Engineer: The target is a DUF4303 domain-containing protein from Pasteurella, possibly just one domain of it: MSYNLKNLEEVIANKLQEAVHIYKNRELKVLDIGIFPWHKSIEISLLFSDEKVDVDDIAAWENYNFSDIYEGKWQEAQIIGDEMYQVWEKECNVIPILEDFAEAVSSDTVTNIIKMFNLAPDFVVQLLNPDDSESKNFISKKFN

The starting binder is a nanobody: EVQLVESGGGLVQAGGSLRLSCVASGITANLDLAAWYRQPPGNERDWVATIVPDVTFYADSVKGRFTVSRDNAKNTLYLQMNSLEPEDTATYYCWDVVNKIWGQGTLVTVSS

Computed backbone of the complex, before any changes:
């Protein structure tokens, strides 16, 4: 079963490694990890310090949904998406899935890749419940 | 001052193998977070592989053929390149993630 903590870490880390190369000269302010089991999608979005947009309006970010290429270019995410949809459909509860992803994103593997970006002093990684307009951030890890 | 020196490049026939080395020198040299990049002639520098303490990552074009490894006692990063193809022709650079420093590069030419 590919839906396990180690696999989530590797899938996320590998995609972030691509972003590090592309954006090595820009200061990263927010990394948003969007998890939508009902759509079978993992959507990584990047906000850079030089953008003039509302931090809370993720869809307006220049690099909104950088990772979810509609033409199926992130095959590992499709597999994970199918599996998390099955879990969500059976359990009717998104929270355990968000917690699994939050643990994966907080792992040493993923956080070491995040450190490869040029991070703003107030850099934040966020994972919010898309069904809750007042969601807490499921990521508590700090990057100083 | 930290310096990275790549070596091991050369001319090899398609299907062959090469092992590249990147030696870090200087007081703060530590290749715990490091990467290999390559620049094909006339093209931009492309990511090849990354090593972090417990995990390695590879670009799709090299998965299964290239292996990155590290010898901390020698402050040396290695790239084992097998089943080489003409498309692998490039100058190969190592990159120290922590210090944000590039090596000078070593040329690999793969003939058909």
């Amino acid at each position: 079963m590919s839906y396990n903590l180690k696999n989530l870490e590797e899938v996320i880390a590998n995609k972030l490694q691509e972003a590090v190369h592309i954006y090595k000269n820009r200061e990263l302010k927010v990394l948003d990890i969007g998890i939508f089991p009902w759509h079978k999608s993992i959507e990584i979005s990047l906000l850079f310090s030089d953008e003039k947009v509302d931090v809370d309006d993720i869809a307006a970010w220049e690099n909104y949904n950088f990772s979810d290429i509609y033409e199926g270019k992130w095959q590992e995410a499709q597999i994970i998406g199918d599996e998390m949809y099955q879990v969500w459909e059976k359990e009717c509860n998104v929270i355990p899935i968000l917690e699994d992803f939050a643990e994966a994103v907080s792992s040493d593997t993923v956080t070491n890749i995040i450190k490869m970006f040029n991070l703003a002093p107030d850099f934040v990684v966020q994972l919010l419940n898309p069904d809750d307009s007042e969601s807490k951030n499921f990521i508590s890890k700090k990057f100083n | 001052e930290v310096q990275l020196v790549e070596s091991g490049g050369g001319l090899v026939q398609a299907g062959g193998s090469l092992r590249l080395s990147c030696v870090a020198s200087g007081i703060t040299a530590n290749l715990d977070l490091a990467a290999w990049y390559r620049q094909p002639p006339g093209n931009e520098r492309d990511w090849v592989a990354t090593i972090v303490p417990d995990v390695t990552f590879y670009a799709d074009s090299v998965k299964g053929r290239f292996t990155v490894s590290r010898d901390n006692a020698k402050n040396t990063l290695y790239l084992q390149m097998n089943s080489l193809e003409p498309e692998d022709t490039a100058t190969y650079y190592c990159w120290d993630v922590v210090n944000k420093i590039w090596g000078q590069g070593t040329l690999v030419t793969v003939s058909s």

Where do they meet?

Analyst: On a mostly helical surface. With each chain numbered sequentially, rather than by an antibody scheme, the binder's CDR2 faces target Ala13, Asn14, Gln17, Thr109, Asn112, Ile113 and Met116. Its CDR1 reaches Asn112, its CDR3 Met116, and its framework Gln17 and His21. All structures and outcomes here are computed predictions, not measurements.

Engineer: Take binder Phe57 to Tyr with Tyr58 to Arg. Phe57 rests on target Ala13, Asn14 and Ile113, while Tyr58 has no steady contact. Is binding tighter or looser?

Analyst: Looser, by prediction, and the variant has no reliable pose. The added hydroxyl or the new charge could be responsible. The starting design remains the parent, meaning the best so far.

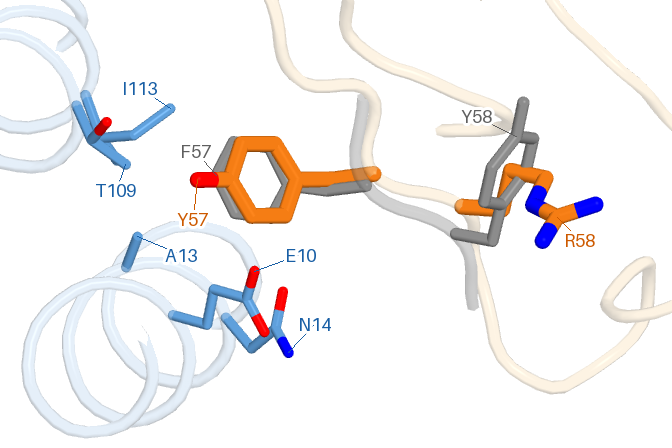
Phe57 to Tyr and Tyr58 to Arg near target Ala13, Asn14 and Ile113, with old side chains gray, new ones orange and target residues blue. These views use one predicted model apiece and draw its polar contacts as dashes; the description keeps to bonds found in a majority of the models.

Engineer: Would Val52 to Ile with Phe57 to Trp be a gain or a loss? Val52 touches target Asn112, and Phe57 sits as before.

Analyst: A predicted gain, making this the parent. The pose shifts, and Ile52 reaches target Ile113 as well as Asn112. Trp57 lies against Ala13, Gln17 and Ile113 and hydrogen-bonds to Asn14. Both larger side chains probably cover more nonpolar surface, and the indole adds a donor, but their contributions can't be separated.

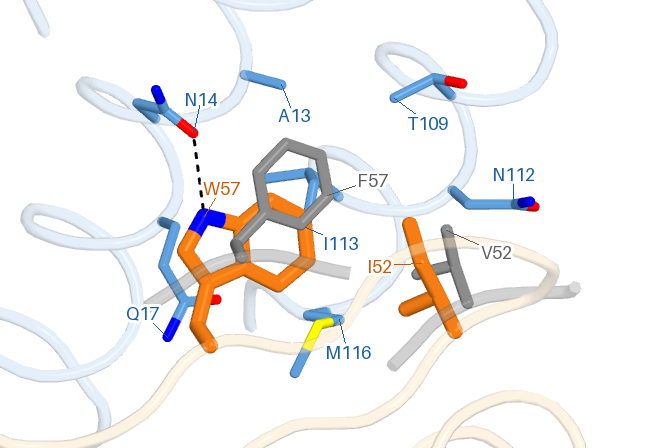
Val52 to Ile and Phe57 to Trp beside target Ala13, Asn14, Gln17, Asn112 and Ile113.

Engineer: Consider Trp57 to Tyr with Trp95 to Ile. Trp57 makes those contacts, and Trp95, in CDR3, has no steady partner on the target. Does the variant hold more tightly?

Analyst: Seemingly not; its modelled grip loosens greatly, and no convincing pose emerges. Tyrosine may cover the site less well, or Trp95 may support the nanobody's own structure.

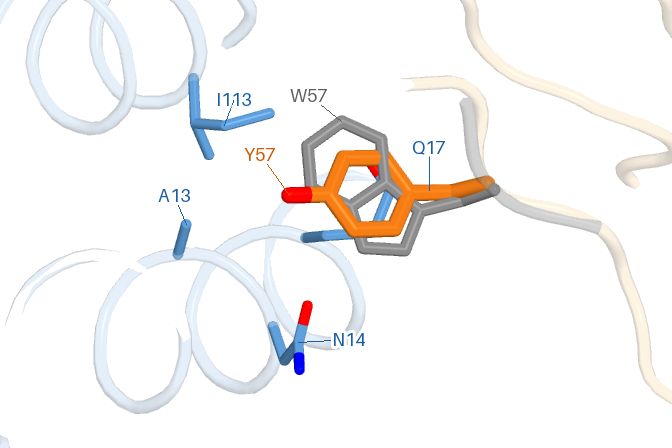
Trp57 to Tyr, overlaid on the parent's pose, with target Ala13, Asn14, Gln17 and Ile113.

Engineer: Binder Thr50 hydrogen-bonds to target Gln17 and His21 and touches Met116. Lys100 grazes target Lys115, Phe117 and Asn118. Does Thr50 to His with Lys100 to Leu at least match the parent?

Analyst: No, it is predicted to fall far short, with its placement uncertain. A histidine ring may not fit where the small threonine does, though losing the lysine could also matter.

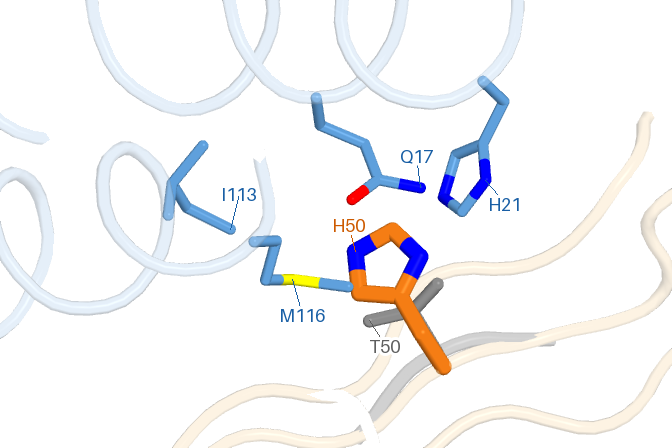
Thr50 to His, overlaid on the parent's pose, with target Gln17, His21 and Met116.

Engineer: Will Ile52 to Leu with Trp95 to Glu bind worse? Ile52 lies against target Asn112 and Ile113, and Trp95 has no lasting contact.

Analyst: Yes, much worse in the prediction, which settles on no pose. Leucine branches differently and may fit poorly, while a charge replacing a large aromatic could disturb the binder itself.

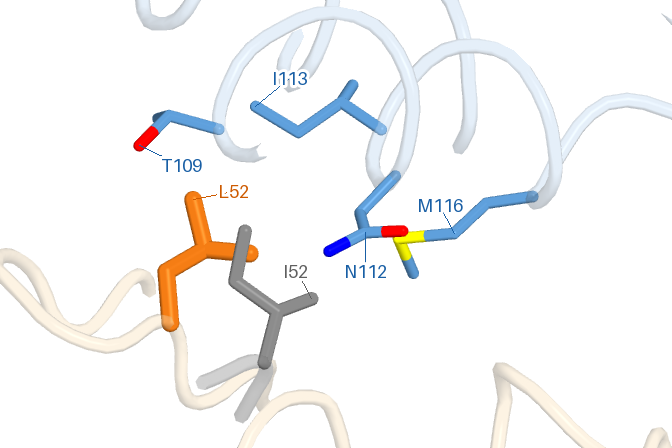
Ile52 to Leu near target Thr109, Asn112 and Ile113.

Engineer: Does Leu33 to Ala with Trp57 to Phe gain binding? Leu33, in CDR1, touches target Asn112, and Trp57 has its hydrogen bond to Asn14.

Analyst: No, it loses predicted binding, and its pose is unreliable. Phenylalanine cannot donate that hydrogen bond, which is a plausible cause. The alanine's own effect is unresolved.

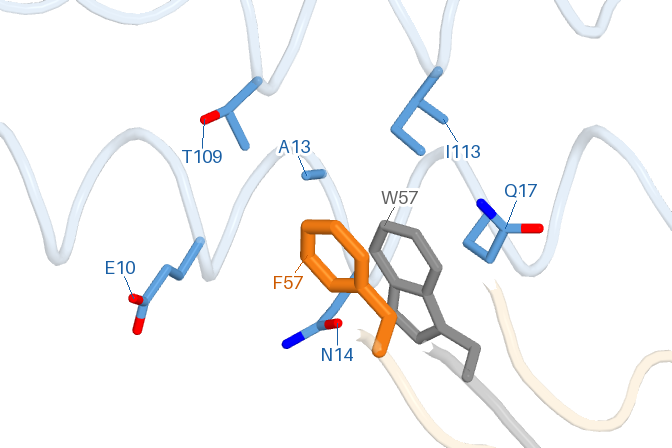
Trp57 to Phe near target Ala13, Asn14, Gln17 and Ile113.

Engineer: Thr50 and Trp57 both contact target Gln17. With Thr50 to Gly and Trp57 to Arg, is binding tighter or looser?

Analyst: Looser, as computed, with no dependable placement. Glycine removes the hydrogen-bonding hydroxyl, and charged arginine seems a poor partner for target Ala13 and Ile113.

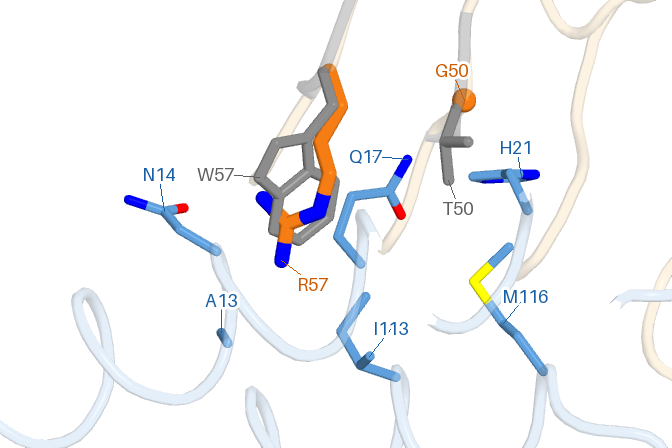
Thr50 to Gly and Trp57 to Arg, overlaid on the parent's pose, with target Ala13, Gln17, His21 and Ile113.

Engineer: Would Leu33 to Gly with Ile52 to Val be a gain or a loss? Both current residues lean on target Asn112, and Ile52 also on Ile113.

Analyst: A large predicted loss, leaving the pose in doubt. Trimming both may leave too little against Asn112, and glycine may make CDR1 floppier.

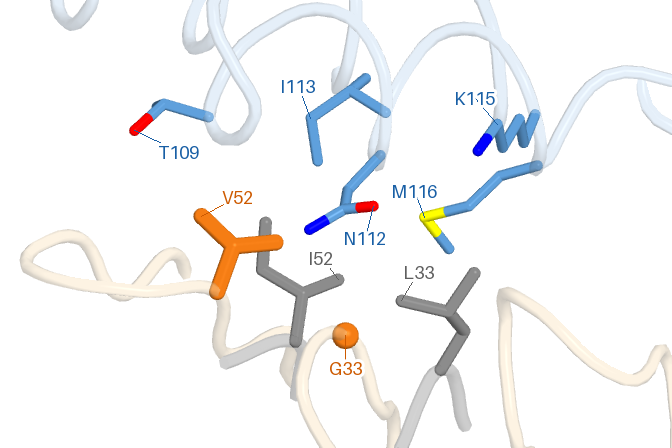
Leu33 to Gly and Ile52 to Val around target Asn112, Ile113 and Lys115.

Engineer: Does Leu33 to Phe with Trp57 to Tyr hold more tightly? Leu33 still meets target Asn112, and Trp57 spans Ala13, Asn14, Gln17 and Ile113.

Analyst: Seemingly not; the computed grip is far weaker, and no clear pose forms. A ring at 33 might crowd the interface, and tyrosine may again be a poor substitute for tryptophan.

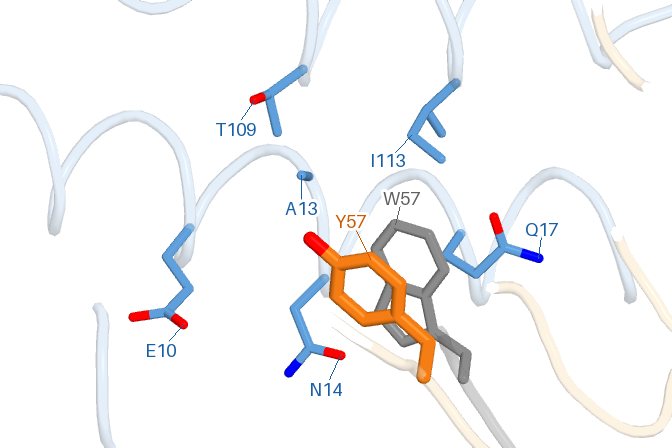
Trp57 to Tyr among target Ala13, Asn14, Gln17 and Ile113.

Engineer: In CDR2, Asp54 has no steady contact and Val55 only brushes target Thr109. Does Asp54 to Glu with Val55 to Met at least match the parent?

Analyst: Yes, it is predicted to surpass it, and becomes the parent. Glu54 touches target Asp108 and Thr109 and hydrogen-bonds to Asn112, although it shares Asp108's negative charge. Met55 settles against Glu10 and Thr109. The longer side chains apparently reach surface the shorter ones missed.

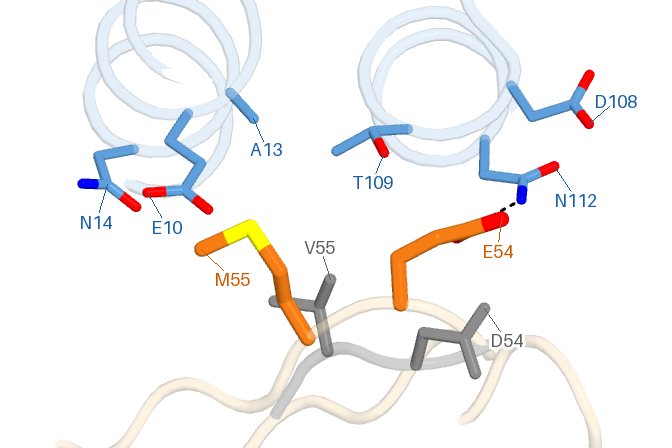
Asp54 to Glu and Val55 to Met near target Glu10, Asp108, Thr109 and Asn112.

Engineer: Will Leu33 to Ala with Pro53 to Glu bind worse? Leu33 now rests on target Asn112 and Lys115, and Pro53 skims Asn112.

Analyst: No, far better by prediction, so both mutations carry forward. Ala33 keeps Asn112, and Glu53 lies against Thr109, close to the like-charged Asp108. Binder Lys100 gains a hydrogen bond to the backbone of target Lys115. Meanwhile, binder Glu54 leaves Asp108 and Thr109, and binder Tyr37 leaves target Lys24.

Less bulk at 33 or a freer loop without proline may let the binder seat better, but the contacts don't fully explain so large a gain. Ala33 also appeared in a losing variant, so its context may matter.

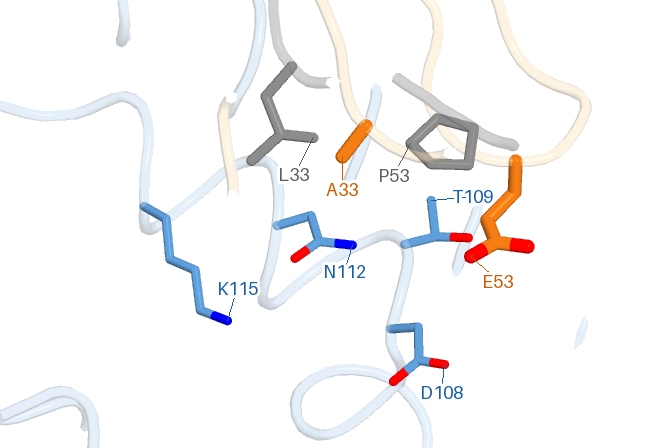
Leu33 to Ala and Pro53 to Glu beside target Asp108, Thr109, Asn112 and Lys115.

Engineer: Does Thr50 to Tyr with Met55 to Val gain binding? Thr50 hydrogen-bonds to target Gln17 and nestles against it and Met116. Met55 now covers Glu10 and Ala13.

Analyst: No, predicted binding drops sharply, and no trustworthy pose remains. Tyrosine is probably too bulky for threonine's place, and valine may lack methionine's reach.

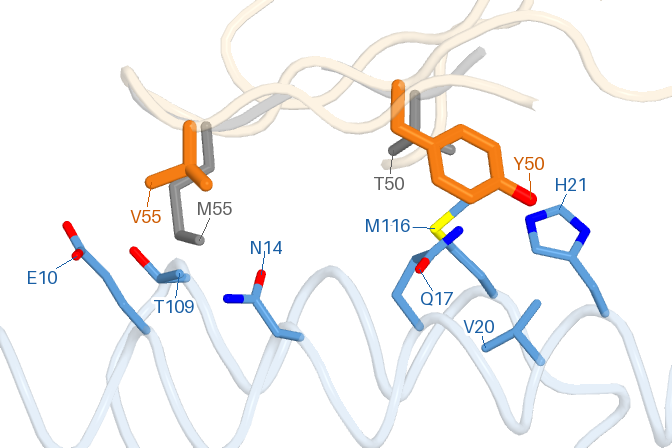
Thr50 to Tyr and Met55 to Val near target Glu10, Gln17, His21 and Met116.

Engineer: Take Met55 to Leu with Trp57 to Phe. Both current residues touch target Ala13, and Trp57 still hydrogen-bonds to Asn14. Tighter or looser?

Analyst: Much looser, as modelled. Leu55 keeps Glu10 but loses Ala13. Phe57 touches the same target residues as tryptophan without the hydrogen bond, and binder Thr50 no longer packs against Gln17. Hydrophobicity alone seems insufficient here; reach and a polar partner for Asn14 may both count.

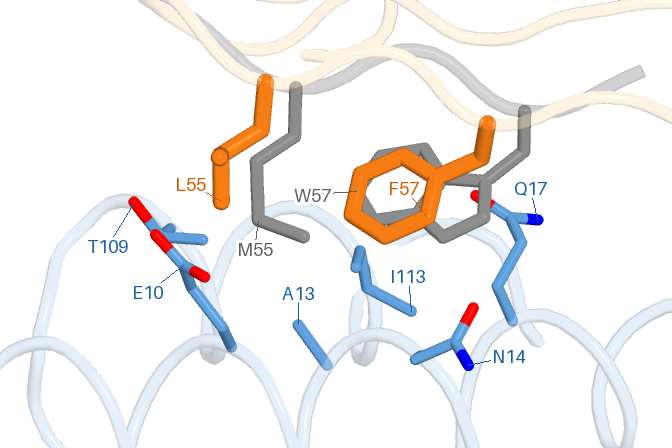
Met55 to Leu and Trp57 to Phe with target Glu10, Ala13, Asn14 and Gln17.

Engineer: Would Thr50 to Ser with Trp57 to Tyr be a gain or a loss? The current pair hydrogen-bond to target Gln17 and Asn14, and pack against Gln17, Met116, Ala13 and Ile113.

Analyst: A predicted loss, although both hydrogen bonds survive. Ser50 gives up the packing on Gln17 and Met116, and Tyr57 loses Ala13. Binder Ile52 slips off target Asn112, while Glu53 gains a hydrogen bond to it and contact with Asp108. Threonine's methyl and tryptophan's broad ring probably supply a fit that hydrogen bonds cannot replace.

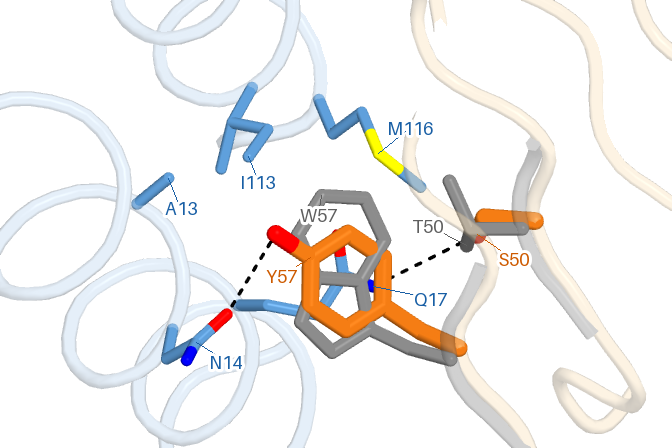
Thr50 to Ser and Trp57 to Tyr with target Ala13, Asn14, Gln17 and Met116.

Engineer: Does Ala33 to Asp with Lys100 to Glu hold more tightly? Ala33 touches target Asn112, and Lys100 hydrogen-bonds to the Lys115 backbone.

Analyst: Seemingly not; the expected grip is much weaker. Asp33 hydrogen-bonds to Asn112, but Glu100 only grazes Lys115. Binder Trp57 adds packing on Asn14, Val97 reaches Asn112, and Glu53 moves away from Asp108. Losing the backbone bond, or the cost of stripping water from Asp33, may outweigh those changes.

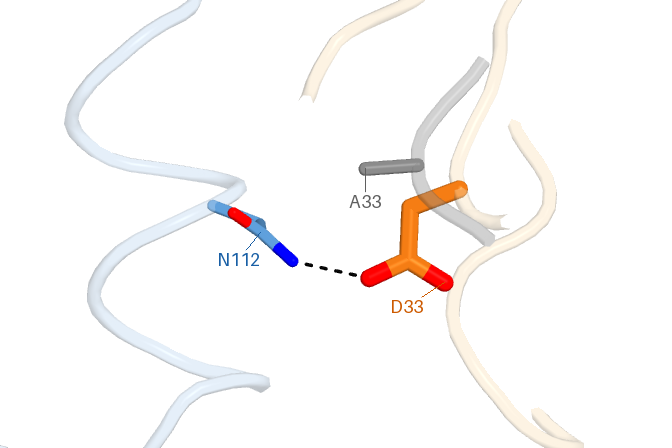
Ala33 to Asp beside target Asn112.

Engineer: Neither Thr28, in CDR1, nor Glu54 has a steady target contact in this parent. Does Thr28 to Asn with Glu54 to Asp at least match it?

Analyst: Yes, it about matches it in the prediction, and the parent stays. Asn28 finds no steady partner, while Asp54 forms a salt bridge with target Lys6. That pair may be too exposed to water to add much.

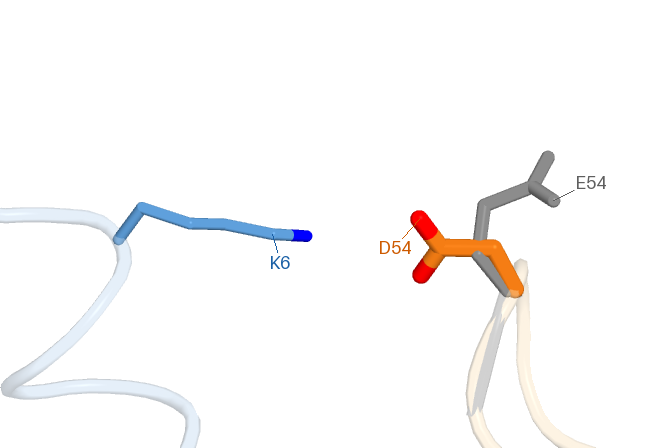
Glu54 to Asp beside target Lys6.

Engineer: Which design is best overall?

Analyst: The one carrying Leu33 to Ala, Val52 to Ile, Pro53 to Glu, Asp54 to Glu, Val55 to Met and Phe57 to Trp. It is predicted to bind far better than the start, with a confidently modelled interface: EVQLVESGGGLVQAGGSLRLSCVASGITANLDAAAWYRQPPGNERDWVATIIEEMTWYADSVKGRFTVSRDNAKNTLYLQMNSLEPEDTATYYCWDVVNKIWGQGTLVTVSS

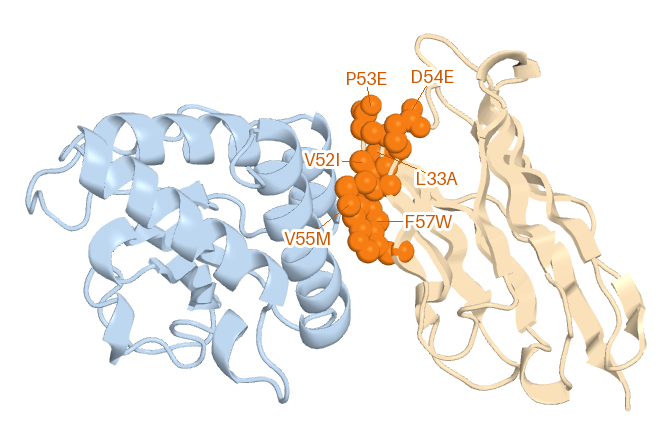
The final complex, with the target pale blue, the binder pale orange and side chains that differ from the start as orange spheres.

Engineer: What does this target want from a binder?

Analyst: Mutations came in pairs, so individual preferences are inferences. The predictions favor a CDR2 that combines close packing with hydrogen bonds: Trp57 over target Ala13, Gln17 and Ile113, bonded to Asn14; compact Thr50 at Gln17 and Met116; branched Ile52 on Thr109, Asn112 and Ile113; and long, flexible Met55 reaching Glu10 and Ala13.

They also favor small Ala33 together with Glu53, despite the nearby target Asp108, and Lys100 as a donor to the Lys115 backbone. Binder Position 54 accepts either acidic residue. Around these, binder Val97 meets target Lys115 and Met116, framework Trp47 rests on Gln17 and His21, and framework Asp46 forms a salt bridge with Lys24.

The predictions argue against replacing Trp57, even with another aromatic, enlarging or trimming Thr50, and shortening Met55. Variants that replace Trp95 or Lys100, put Leu or Val back at 52, or place Gly, Phe or Asp at 33 also fare poorly. An extra hydrogen bond or salt bridge does not by itself guarantee better predicted binding.